Designing a nanobody against a DUF6036 domain-containing protein

The target was a DUF6036 domain-containing protein from Bacillales, possibly a single domain of it, and the binder was a nanobody (VHH) of 124 residues. All structures and changes in binding described here came from computation, not measurement.

Target sequence: MDRLHSSDDILTKLNILDHICQTRGIVAELAILGGSGILLYMENIGQSFRPTQDIDVNLINTNDIQKLTEALSEAGIDLIGGISEVPPLEDYTNIDFLYEINAEFDNLRIFVPDIELLACFKIFSSREKDLIDLKETDILKQCNKEKLIGLVDEYKQYILKLDNPDLNLHQLFHILKEKGI

Starting design: QVQLQESGGGLVQPGSSLRLSCAASGFTFSDYAMHWVRQAPGKGPEWVSSISGKGKTTNYATSVKGRFSISRDNPSKTLYLQMNSLRPEDSAVYYCAASRLFNNNPGGLPFAYRGQGTQVTVSS

Residues are numbered sequentially along each chain, not by an antibody scheme. Target residues are always labelled as such, and all others belong to the binder.

The starting design laid its third binding loop, CDR3, along target residues F97 to N102. L101 and N103 formed backbone-to-backbone hydrogen bonds with target N102 and E100, respectively, while F102, L109 and P110 reached a target helix bearing Y41, N44 and I45. In CDR1, D31 and A33 met target N102, and CDR2 gathered around target E104 to D106. Each step made one or more replacements in the template, meaning the best design so far, and was compared with it.

Step 1. P106A was predicted to weaken binding greatly. The proline had rested against target F97 and Y99, and with alanine the binder could not be placed reliably. Proline both restrains a loop and offers a nonpolar ring to aromatic neighbours, but the result did not show whether either property mattered. The starting design remained the template.

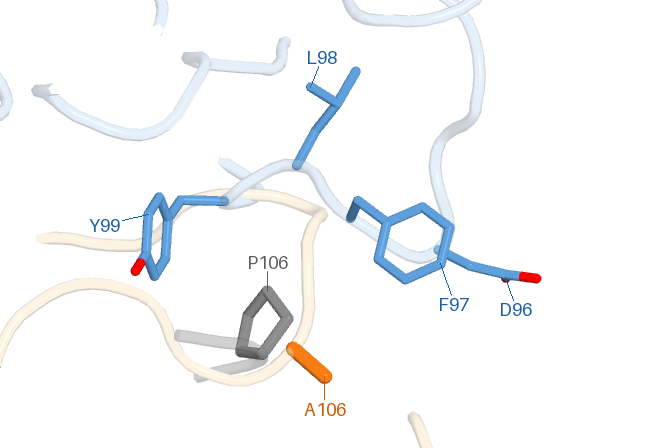
P106A laid onto the earlier design's pose beside target D96, F97, L98 and Y99, with the old side chain gray, the new one orange and target residues blue. Dashes in these pictures mark polar contacts in a single prediction; some don't hold up in repeat predictions, and the text doesn't count them.

Step 2. N104R ranked worse and was dropped. Asparagine had hydrogen-bonded to the backbone of target L98 and E100. Arginine kept the bond to target L98, reached the backbone of target I95 and formed a salt bridge with target D96. However, the bond to target E100 disappeared, as did that between the G107 backbone and target Y99. The new charge pair apparently did not repay the loss of a short amide's close fit.

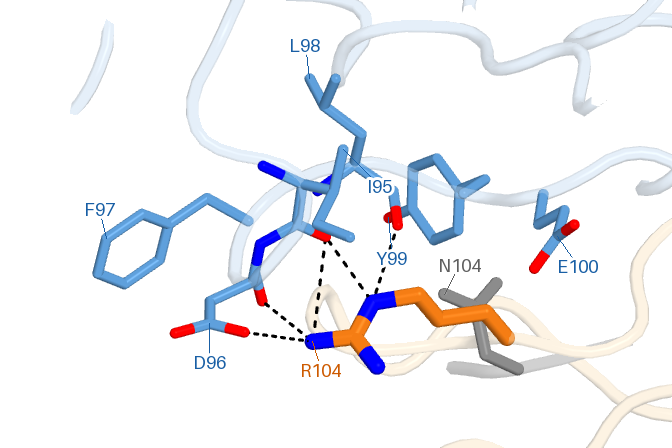
N104R beside the target stretch from I95 to E100.

Step 3. F102N underperformed by a wide margin in silico. The phenyl ring had nestled among target Y41, N44, Y99, I101 and V112, a mostly hydrophobic group, whereas the variant had no dependable binding mode. A small, polar amide probably could not cover that surface as the ring did. F102 stayed.

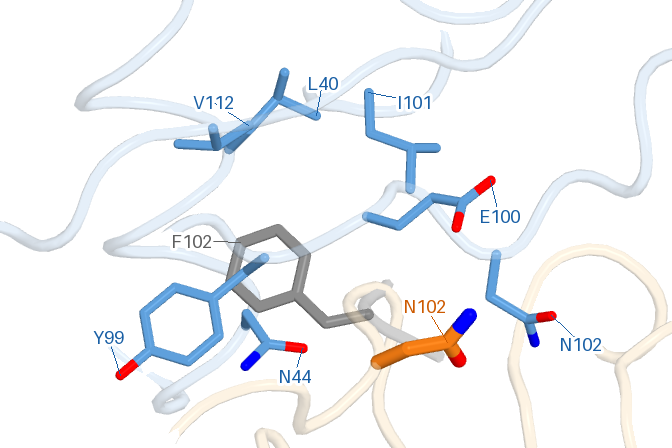
F102N among target L40, N44, Y99, I101 and V112.

Step 4. Y32V/S52G outperformed the template in silico, and both replacements were carried forward. Position 32 in CDR1 only grazed target N102, before and after. In CDR2, serine had hydrogen-bonded to target E104, while glycine merely brushed target N102 and E104. These contacts did not explain the gain. Glycine may have let the loop settle more comfortably, but neither replacement was tested alone.

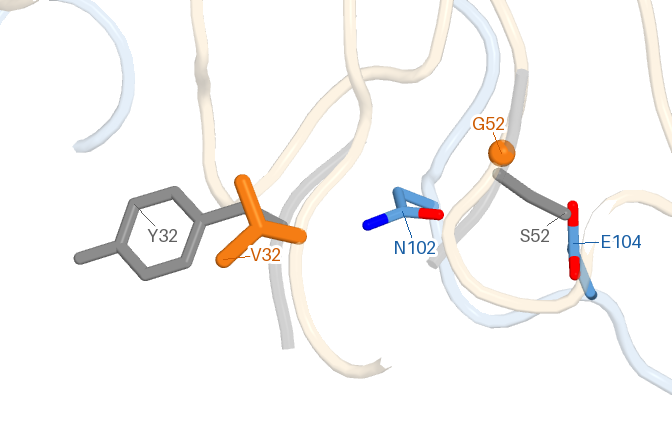
Y32V/S52G near target N102 and E104.

Step 5. N104F/G107F was computed to be highly unfavorable and was discarded. N104 had bonded to the backbone of target L98 and E100, and the G107 backbone to target Y99. With the phenylalanines, no trustworthy complex emerged. A phenyl ring cannot reproduce an amide's hydrogen bonds, and replacing glycine adds bulk while restricting the backbone, so either change could have been responsible.

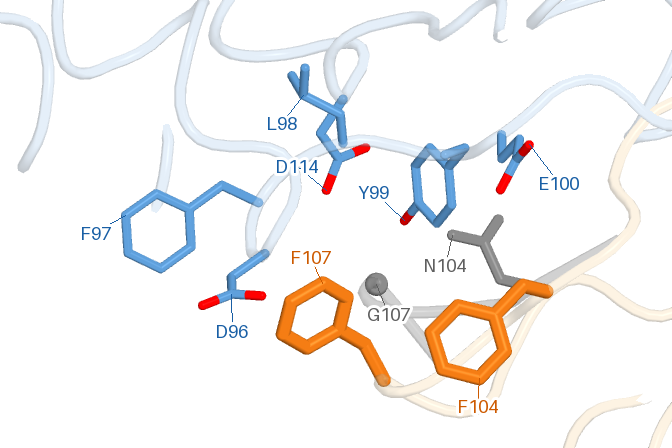
N104F/G107F beside target D96 to E100 and D114.

Step 6. L109D gave what was expected to be a much weaker binder. Leucine had lain against target Y41, I45 and Y99, but aspartate found no lasting contact. Elsewhere, A33 and G53 lost interactions with target N102, while new hydrogen bonds appeared to target N15 and E104. Burying a carboxylate against a nonpolar patch is costly, which probably explains why this position let go. The template kept L109.

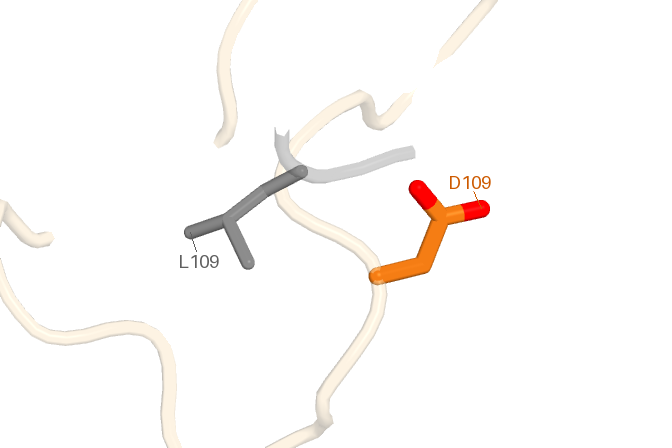
L109D with the old binder laid onto the new pose and no target residue near enough to draw.

Step 7. G52A/F102M ranked far worse, leaving the template unchanged. G52 had only skimmed target N102 and E104, whereas F102 had been surrounded by target L40, Y41, N44, Y99, I101 and V112. The variant's placement was uncertain. Flexible methionine may have been a poor substitute for a flat ring, or the added methyl group may have crowded CDR2; the pair could not separate these possibilities.

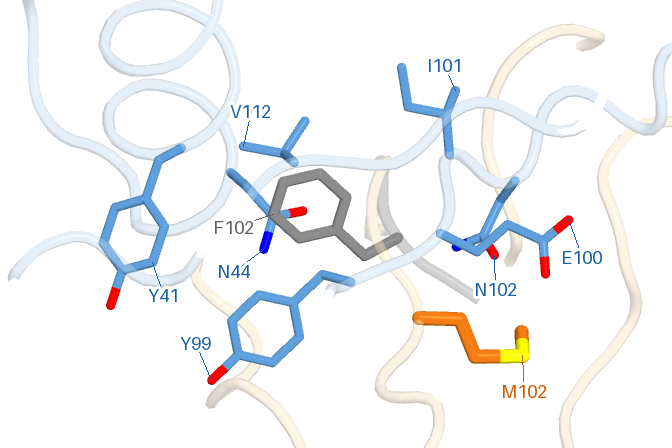
F102M among target Y41, N44, Y99, I101 and V112.

Step 8. N59H was predicted to strengthen binding. Asparagine at this CDR2 position had scarcely reached target E100, but histidine formed a hydrogen bond with it. The imidazole ring extends a little farther than the amide and can donate a hydrogen bond to a carboxylate, a plausible source of the gain. The template now carried Y32V/S52G/N59H.

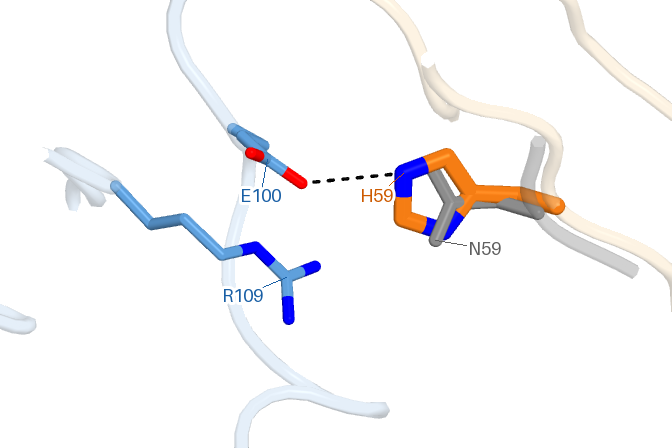
N59H beside target E100 and R109.

Step 9. N103G underperformed severely in silico and was not kept. Asparagine had paired its backbone with that of target E100 and leaned against target E100 and N102. Glycine made only a glancing contact with target Y99, and the binder shifted: D31 moved to target L11 and N15, and H59 lost its bond to target E100. Glycine can make the same backbone bonds in principle, so the asparagine side chain probably helped hold the loop in register.

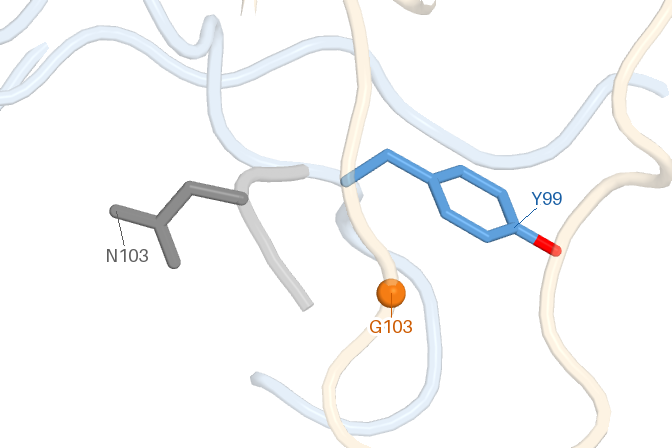
N103G near target Y99, with the old binder laid onto the new pose.

Step 10. P106S left predicted binding about the same, and the template retained proline. Proline had contacted target F97, L98 and Y99, while serine lay only at the fringe of target D96 and Y99. Meanwhile, R100 exchanged its interactions with target S7, D8 and N102 for contacts with target N44 and G46. Proline was therefore not indispensable in the model. The contacts did not settle why serine was tolerated when alanine, on an earlier template, was not.

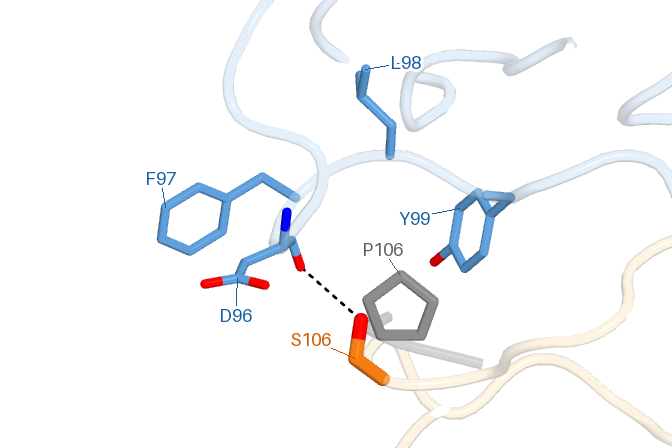
P106S beside target D96, F97, L98 and Y99.

Step 11. P106L was computed to be strongly unfavorable and was set aside. Leucine touched target F97, L98 and Y99, just as proline had. F102 lost contact with target L40 and G107 its backbone bond to target Y99, although L101 and P110 gained interactions with target N44 and I45, respectively. These mixed changes hardly explained so large a penalty, but nonpolar contact at position 106 was evidently not enough.

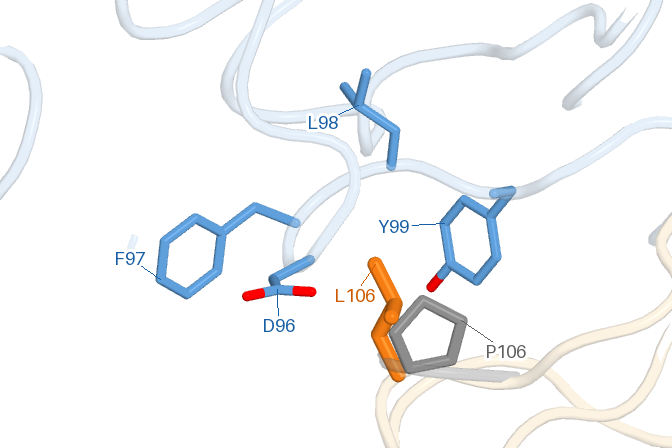
P106L beside target D96, F97, L98 and Y99.

Step 12. A33L ranked far below the template. Alanine's methyl group had sat against target N102, and the leucine variant gave no convincing arrangement on the target. Because D31, G53, L101 and N103 also converged on that target residue, there was probably little room for a larger side chain. A33 was retained.

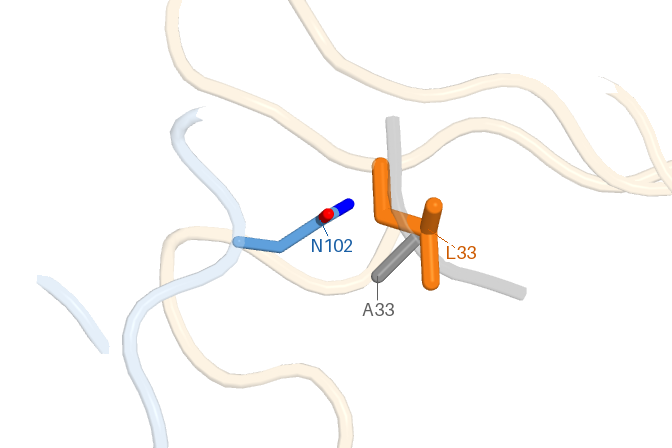
A33L next to target N102.

Step 13. With L101W, the design was expected to be a far weaker binder. Leucine had fitted against target S7, L40, E43 and N44 while its backbone paired with that of target N102. With tryptophan, the complex could not be modelled with confidence. The broad, rigid indole may have been too large to fit while preserving that pairing. Leucine stayed in the template.

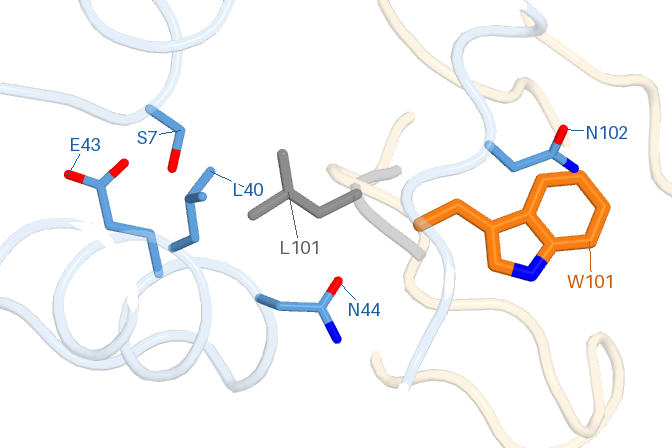
L101W among target S7, L40, E43, N44 and N102.

Step 14. S99R was predicted to weaken binding sharply and was rejected. Serine had made marginal contact with target N102, and arginine did little more with target N44. Neighbouring R100 lost its links to target S7, D8 and N102, while T57, L101 and F102 gained hydrogen bonds. The same R100 links had gone without a net penalty in step 10, so a likelier cause was that a long, charged side chain disturbed the base of CDR3.

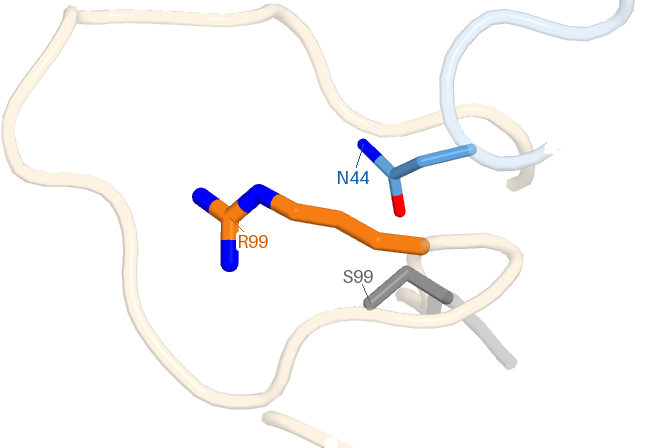
S99R near target N44.

Step 15. K56H underperformed in silico, so lysine remained. It had formed a salt bridge with target D106 and had both lain against and hydrogen-bonded to target E104. Histidine held no consistent contact, and T57 also lost its backbone bond to target E104. Shorter and mostly uncharged at neutral pH, histidine was presumably a poorer partner for this acidic loop.

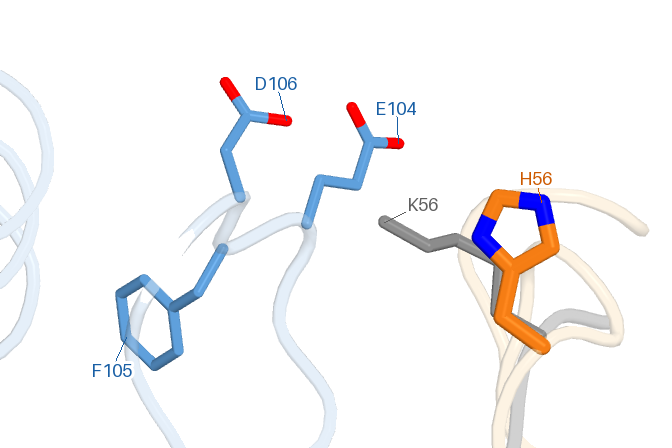
K56H beside target E104, F105 and D106.

Step 16. P106Y ranked better and was adopted. Tyrosine preserved the contacts with target F97, L98 and Y99 and added a hydrogen bond to the backbone of target F97. R100 moved to target N44 and G46, as it had with P106S, so that move alone was unlikely to explain the gain. Tyrosine may have benefited from combining surface contact with a hydroxyl group: serine offered the hydroxyl with little contact and broke even, while nonpolar alanine and leucine ranked far worse.

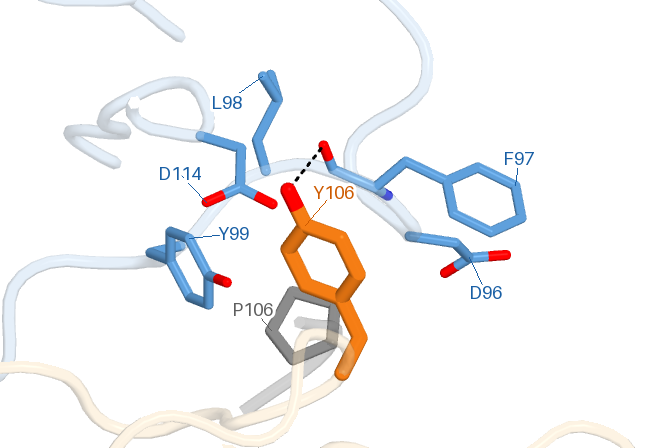
P106Y beside target D96, F97, L98, Y99 and D114.

The best design overall carried Y32V/S52G/N59H/P106Y. It ranked far better than the starting design, and its interface was predicted with confidence.

Final design: QVQLQESGGGLVQPGSSLRLSCAASGFTFSDVAMHWVRQAPGKGPEWVSSIGGKGKTTHYATSVKGRFSISRDNPSKTLYLQMNSLRPEDSAVYYCAASRLFNNNYGGLPFAYRGQGTQVTVSS

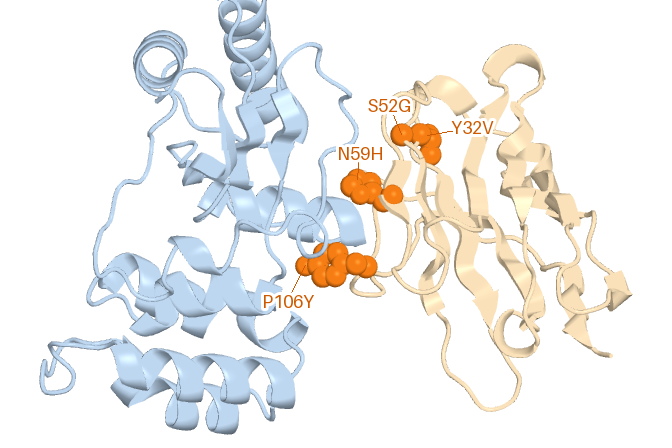
The whole final complex, with the target pale blue, the binder pale orange and the side chains that differ from the start as orange spheres.

For this target, the predictions favored a CDR3 that paired its backbone with target E100 and N102 and covered the adjoining hydrophobic surface around target L40, Y41, I45 and Y99. Leucine at 101, phenylalanine at 102 and leucine at 109 supplied that cover. Asparagine was preferred at 103, where it lay along the target loop, and at 104, where its short amide bonded to the target backbone. At 106, the best option tried was tyrosine, with a ring for contact and a hydroxyl for the backbone of target F97.

Around this core, the predictions favored a small side chain at 33, lysine at 56 by the acidic target loop, and histidine at 59 as a hydrogen-bond partner for target E100. V32 and G52 were supported only as a pair. The changes to avoid, by the same predictions, were asparagine or aspartate in the hydrophobic positions 102 and 109, added bulk at 33, 99 or 101, glycine at 103, arginine at 104, histidine at 56, and alanine or leucine at 106.